The surface this nanobody covers, on a GIY-YIG domain-containing protein from Bacteroidota, is a patch of largely aromatic and aliphatic strand residues bordered by helices. All structures and outcomes here are computational predictions, so each verdict rests on a computed interface rather than a measured affinity.

The target sequence: MAFCIYIILSLKDNSFYKGFTENPNSRIIAHNNGESKFTSSKTPWYFVYLEEMPSKREALIRERGLKKYSHLQINQLINSPKNELLKIDSRKGSEKI

The starting nanobody: EVQLVESGGGLVQPGGSLTLSCAASGFTVSIYVMAWYRQAPGKKRELVAGIDPLLNKNYMDSVKGRFTISRDNAKNSVYLQMNSLRAEDTAVYYCARLSYSPEENGLSRHWGQGTLVTVSS

Here is the predicted structure of the unmutated complex.
Amino acid sequence: MAFCIYIILSLKDNSFYKGFTENPNSRIIAHNNGESKFTSSKTPWYFVYLEEMPSKREALIRERGLKKYSHLQINQLINSPKNELLKIDSRKGSEKI
Amino acid sequence: EVQLVESGGGLVQPGGSLTLSCAASGFTVSIYVMAWYRQAPGKKRELVAGIDPLLNKNYMDSVKGRFTISRDNAKNSVYLQMNSLRAEDTAVYYCARLSYSPEENGLSRHWGQGTLVTVSS
């Protein structure tokens, strides 16, 4: 299981939350179900950044650094090649209608 | 140039169904947060549903169980399936791409021109 750093966006107040997880899909469900103190008042949340880390230690260090980023720095990161959401294969992400 | 073109609106009776489509050009829908908003006359534009790159979806409370957002990456399009329509669902529906703008130092939304949905007997 890879450790992932993520940034989520609240569409309630346009704020960001930064965290890490071994399971992004499970984690966002927990946030949107109100299971985290810091995010429960600002649902709904959506992923805007994902980065796989080589270890838990590096994920924790990365998370601490990201929490100090300005909105400008977050925007630059979201649009950068480090954002693994930009690498999602469009054919694999399609829902059948 | 980023463009979003909504279609599928129309006049429908209460209890009816419509499928709204949002065809995107100038960007890849699968890597952005995409959303449907609606605006009734004299009201503020409100979030209806959203979908993120990992297919996480959320809905406003009043449409849960009736509306479904989906994305077709091959057609670069987003959809809103609306079932069990009610008079209060009458609005212009807008597709939006959420993006970050350094110039605005925050969140911006790229909007389409909208498609009118009228629910009336």
């Amino acid at each position: 299981m890879a450790f992932c750093i993520y940034i989520i966006l609240s569409l309630k107040d346009n704020s960001f939350y930064k965290g890490f997880t071994e399971n992004p899909n499970s984690r966002i469900i927990a946030h949107n179900n109100g299971e985290s103190k810091f995010t429960s008042s600002k649902t709904p949340w959506y992923f805007v950044y994902l980065e796989e880390m080589p270890s838990k230690r590096e994920a924790l260090i990365r998370e601490r650094g990201l929490k100090k980023y300005s909105h400008l720095q977050i925007n630059q990161l979201i649009n950068s090649p480090k954002n693994e959401l930009l690498k999602i294969d469009s054919r694999k992400g399609s829902e059948k209608i | 140039e980023v463009q979003l073109v909504e279609s599928g609106g129309g006049l429908v009776q209460p209890g009816g169904s419509l499928t709204l489509s949002c065809a995107a050009s100038g960007f890849t829908v699968s890597i952005y947060v995409m959303a449907w908003y609606r605006q009734a006359p004299g009201k503020k534009r409100e979030l209806v549903a959203g979908i993120d790159p990992l297919l996480n979806k959320n809905y406003m409370d009043s449409v849960k169980g009736r509306f479904t957002i989906s994305r077709d990456n091959a057609k670069n399009s987003v959809y809103l399936q609306m079932n069990s329509l009610r008079a209060e669902d009458t609005a212009v529906y807008y597709c939006a791409r959420l993006s970050y703008s350094p110039e605005e130092n925050g969140l911006s939304r790229h909007w389409g021109q909208g498609t009118l949905v009228t629910v009336s007997s």

Numbering is sequential along each chain and follows no antibody scheme. At the start, CDR2 lies against the target strand bearing Trp45, Tyr46 and Phe47, while CDR3 covers target Leu9, Leu11, Asn14 and Phe16 and reaches the helix carrying Asn75. Each trial mutates the best design so far, the incumbent, and is judged against it.

The first trial, p.Asn58Tyr in CDR2, is strongly disfavored by the calculation. The asparagine rests against target Pro44 and Tyr46, and its backbone hydrogen-bonds to Tyr46. The variant cannot be placed reliably, so crowding by the larger ring is only a guess.

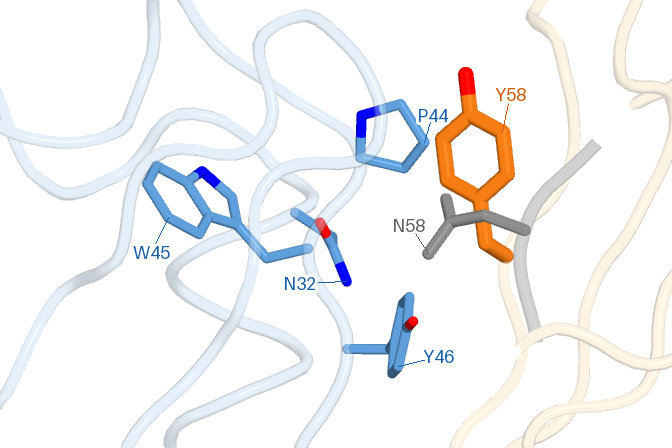
The p.Asn58Tyr site, with the old side chain gray, the new one orange, and target Asn32, Pro44, Trp45 and Tyr46 blue. The close-ups each come from a single predicted structure, whose polar contacts are dashed; the text follows the consensus of the predictions, so the two can differ.

With p.Asp52Thr, also in CDR2, predicted affinity decreases sharply. Aspartate touches target Tyr46 and Phe47 and hydrogen-bonds to the Phe47 backbone. The mutant has no dependable pose, but a short, branched threonine may be unable to reach that bond.

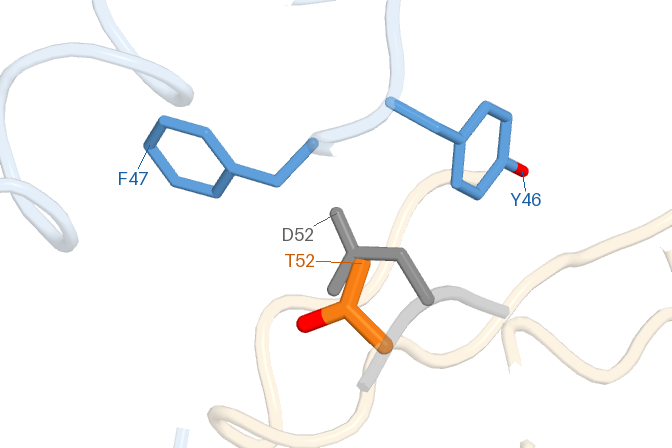
Binder p.Asp52Thr beside target Tyr46 and Phe47.

Two residues along, p.Leu54His gives a poorer predicted binder. Leucine sits among target Phe47, Leu50 and Leu85, a greasy setting that probably suits a polar imidazole less well. Where the histidine ends up is uncertain.

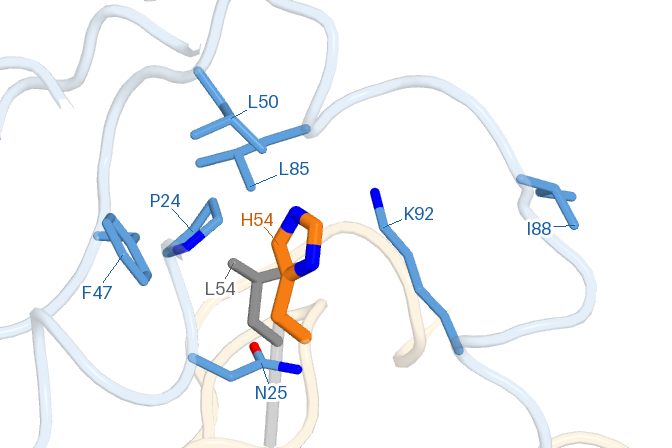
The p.Leu54His site, with target residues including Phe47, Leu50 and Leu85.

The CDR2 mutation p.Asn56Tyr reduces predicted binding. The asparagine touches target Ile28 and hydrogen-bonds to the backbone of Trp45. A bulky phenol is unlikely to reproduce that arrangement, though there is no trustworthy model to check.

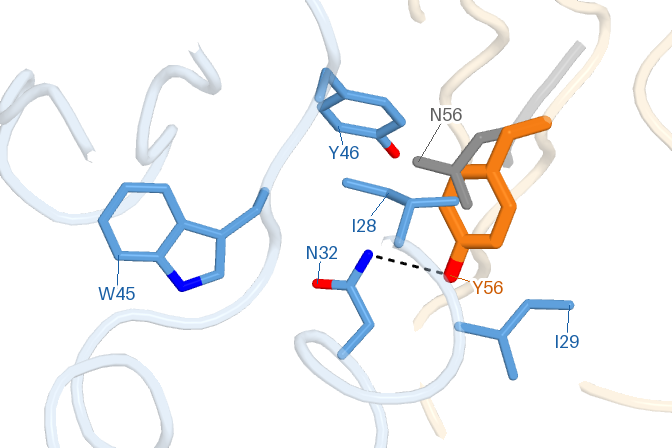
Binder p.Asn56Tyr near target Ile28, Asn32 and Trp45.

In CDR3, p.Leu107Phe improves predicted binding and becomes the incumbent. Leucine touches target Leu9 and Asn14, whereas phenylalanine keeps Leu9 and trades Asn14 for Phe16 and Ile78. The added hydrophobic contact plausibly outweighs a loss elsewhere, between binder Ile31 and target Leu85.

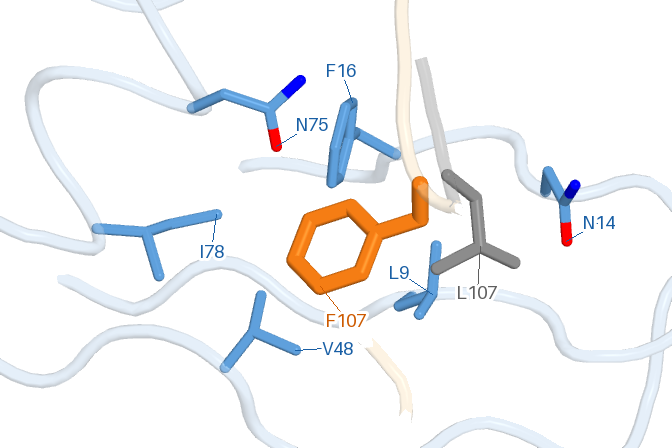
The p.Leu107Phe site among target Leu9, Asn14, Phe16 and Ile78.

At the same position, p.Phe107Pro is favored by the calculation and is carried forward. Proline returns to target Leu9 and Asn14, while binder Tyr100 gains contact with target Val48 and Ile78. The compact ring may stiffen the loop or leave Tyr100 room to settle, so the benefit could be largely indirect.

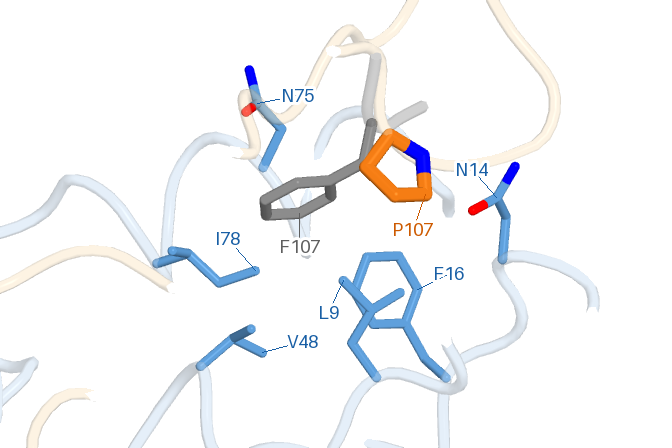
Binder p.Phe107Pro with target Leu9, Asn14, Phe16, Val48 and Ile78.

Back in CDR2, p.Leu54Tyr makes a much poorer predicted binder. In the incumbent, leucine meets target Phe47, Leu85 and Ile88. Tyrosine keeps Phe47 and Leu85, loses Ile88, and spreads to Pro24, Asn25 and Leu50. That broader reach does not explain the drop, but as with histidine, a ring with polar atoms may fit this hydrophobic site badly.

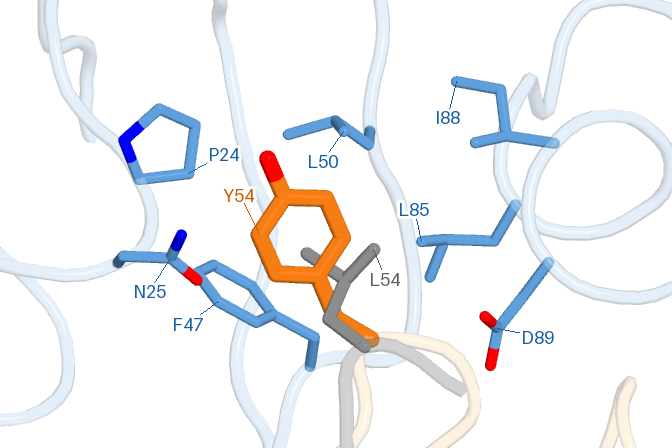
The p.Leu54Tyr site with target Pro24, Asn25, Phe47, Leu50, Leu85 and Ile88.

After p.Pro107Asn in CDR3, predicted affinity decreases. Proline's contacts with target Leu9 and Asn14 disappear, and asparagine finds no lasting partner. Losing both a nonpolar surface and a backbone restraint is the likely cost.

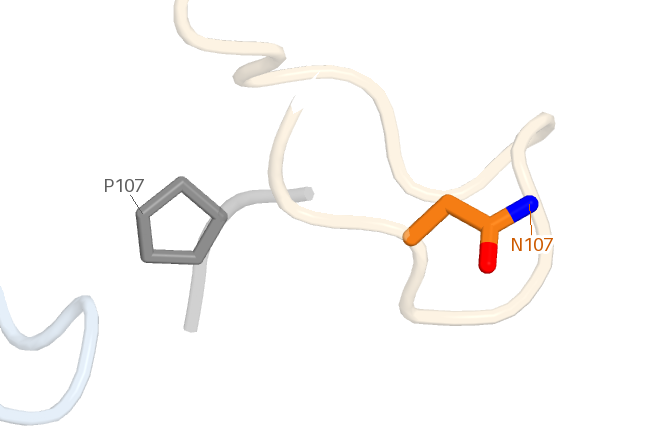
Binder p.Pro107Asn, with the old binder laid onto the new pose and no target residue near enough to draw.

The CDR2 mutation p.Gly50Ile greatly reduces predicted binding. Glycine's backbone hydrogen-bonds to target Tyr46, while isoleucine merely leans on it. Binder Asp52 also loses its contact with Tyr46 and its bond to target Phe47, and target Leu11 exchanges binder Leu47 for Pro107. The added side chain seems to wedge apart surfaces that need to lie close.

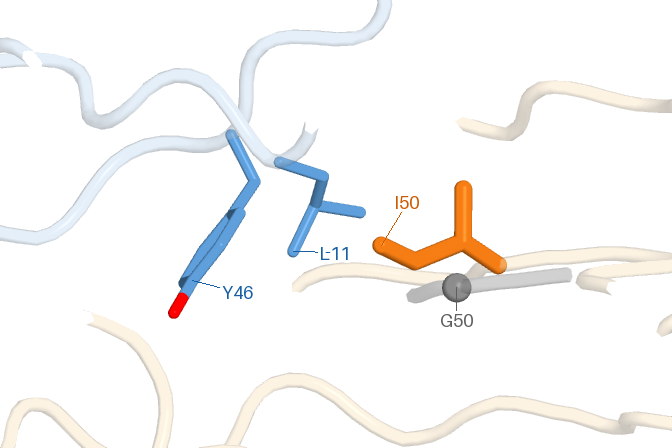
The p.Gly50Ile site with target Leu11 and Tyr46.

Next comes p.Asn56Met, which the calculation heavily disfavors. In this incumbent the asparagine touches only target Ile28, and methionine keeps that contact and adds Ile29. The contacts leave the result unexplained, although together with the tyrosine trial it suggests a preference for a small polar residue.

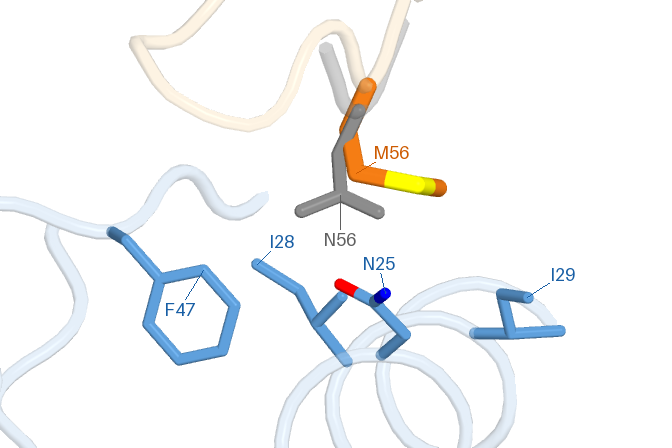
Binder p.Asn56Met near target Asn25, Ile28, Ile29 and Phe47.

With p.Pro107His, predicted affinity decreases steeply. Histidine retains proline's contacts with target Leu9 and Asn14 and even hydrogen-bonds to Asn14. Across the interface, however, the backbones of binder Gly50 and Asn58 lose their bonds to target Tyr46. The local gain may come at the price of shifting how CDR2 sits.

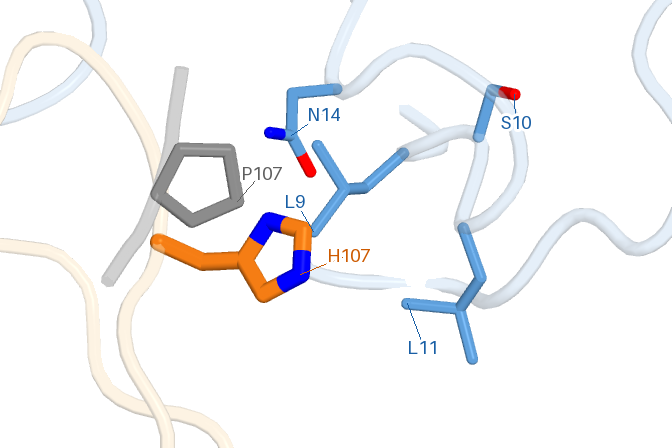
The p.Pro107His site beside target Leu9, Ser10, Leu11 and Asn14.

Elsewhere in CDR3, p.Pro102Lys leaves predicted binding essentially unchanged, and the incumbent stays. Proline only grazes target Leu72 and Asn75, and lysine lies against Gln76 instead. This looks like an even exchange at the rim of the interface.

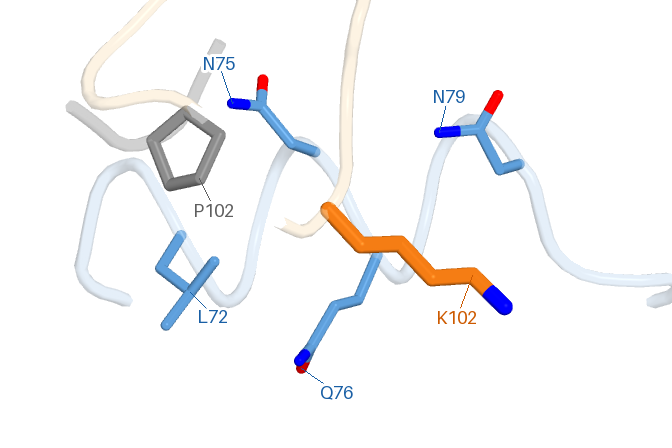
Binder p.Pro102Lys near target Leu72, Asn75, Gln76 and Asn79, with the old binder laid onto the new pose.

In CDR2, p.Asp52Asn yields a far poorer predicted binder. Asparagine nearly matches the shape of the aspartate that lies against target Tyr46 and Phe47, yet no convincing complex emerges. Since threonine also fares badly, the carboxylate itself probably matters, as a strong acceptor for the Phe47 backbone NH.

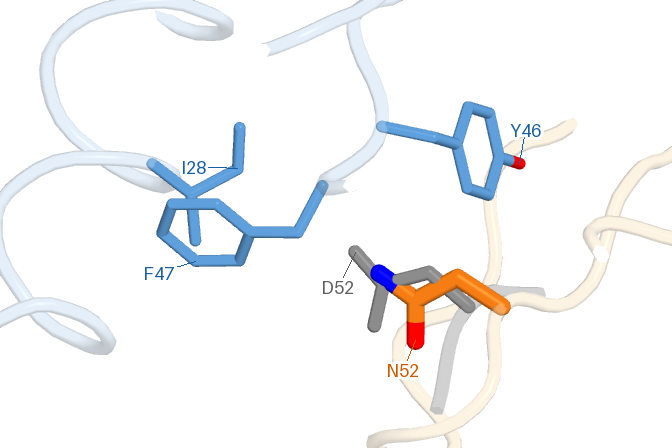
The p.Asp52Asn site with target Ile28, Tyr46 and Phe47.

The p.Gly50Arg trial is strongly disfavored by the calculation. A long, charged side chain now occupies the spot where glycine's backbone meets target Tyr46. The pose is too uncertain to interpret, but the result agrees with the lack of room inferred from isoleucine.

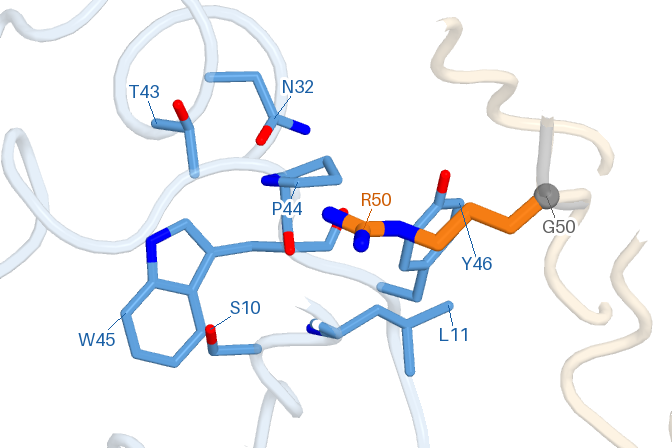
The p.Gly50Arg variant laid onto the earlier design's pose, near target Leu11, Pro44, Trp45 and Tyr46.

With p.Tyr100Phe in CDR3, predicted affinity increases greatly, and the variant becomes the incumbent. Tyrosine touches target Val48, Asn75 and Ile78. Phenylalanine keeps these, adds Leu9 and Phe16, and hydrogen-bonds through its backbone to Asn79. The backbone of binder Pro102 also gains a bond to target Gln76. A hydroxyl is costly to bury without a partner, so removing it plausibly lets the ring sink among the nonpolar residues and draw the loop against the helix.

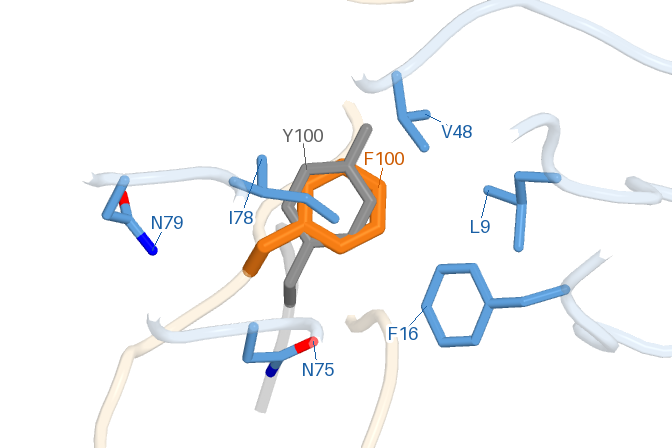
Binder p.Tyr100Phe among target Leu9, Phe16, Val48, Asn75, Ile78 and Asn79.

Changing that residue again, p.Phe100Leu, sharply reduces predicted binding. Leucine holds target Phe16, Val48, Ile78 and the bond to Asn79, but gives up Leu9 and Asn75. Hydrogen bonds from binder Pro102, Asn105 and Gly106 to target Gln76, Leu72 and Asn75, respectively, also vanish. New contacts between framework residues Thr19 and Gln81 and target Ile97 evidently do not compensate. The site appears to need the ring's size and shape as well as its hydrophobicity.

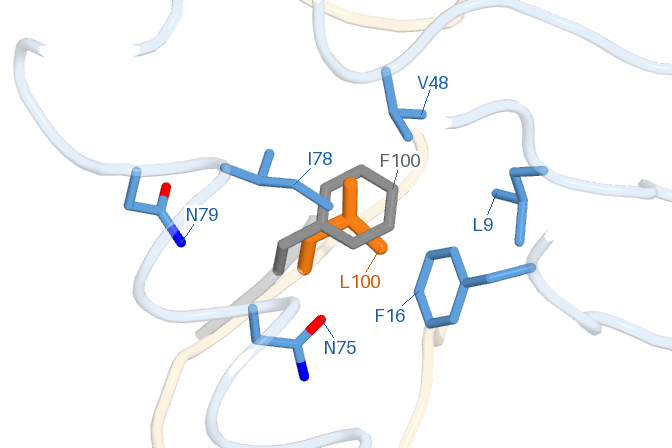
The p.Phe100Leu site with target Leu9, Phe16, Val48, Asn75, Ile78 and Asn79.

Further along CDR3, p.Asn105Pro makes little difference to predicted binding and is not kept. Asparagine's hydrogen bond to the backbone of target Leu72 gives way to a proline contact with His71, and binder Pro107 loses touch with target Phe16. Either these changes roughly cancel or none counts for much.

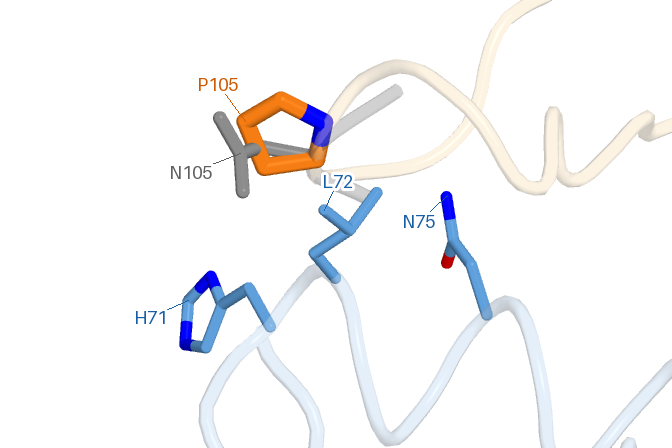
Binder p.Asn105Pro beside target His71, Leu72 and Asn75.

The best design overall carries p.Tyr100Phe and p.Leu107Pro, the latter reached by way of phenylalanine. It is a far better predicted binder than the start, and its interface is modelled with confidence.

Its sequence: EVQLVESGGGLVQPGGSLTLSCAASGFTVSIYVMAWYRQAPGKKRELVAGIDPLLNKNYMDSVKGRFTISRDNAKNSVYLQMNSLRAEDTAVYYCARLSFSPEENGPSRHWGQGTLVTVSS

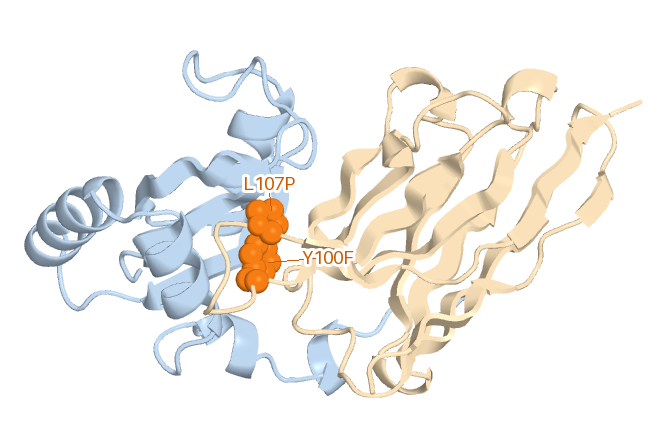
The whole final complex, with the target pale blue, the binder pale orange, and the side chains that differ from the start as orange spheres.

Against this target, the predictions favor a binder that holds two neighboring patches. Along the strand bearing target Tyr46 and Phe47, they favor a close-fitting CDR2, with no side chain at binder position 50, a carboxylate at 52, an aliphatic leucine at 54 and small amides at 56 and 58. Added bulk in this stretch and loss of the Asp52 charge are the things to avoid.

At the patch formed by target Leu9, Phe16, Val48 and Ile78, they favor an unsubstituted aromatic ring at binder position 100, supported by a compact proline at 107, with the CDR3 backbone hydrogen-bonding to target Asn75, Gln76 and Asn79. A hydroxyl or a smaller aliphatic group at 100 is disfavored, as are the polar replacements tried at 107, while binder positions 102 and 105 each tolerate the one substitution tested. Extra local contacts are a poor guide on their own, and the predictions favor changes that leave both loops seated.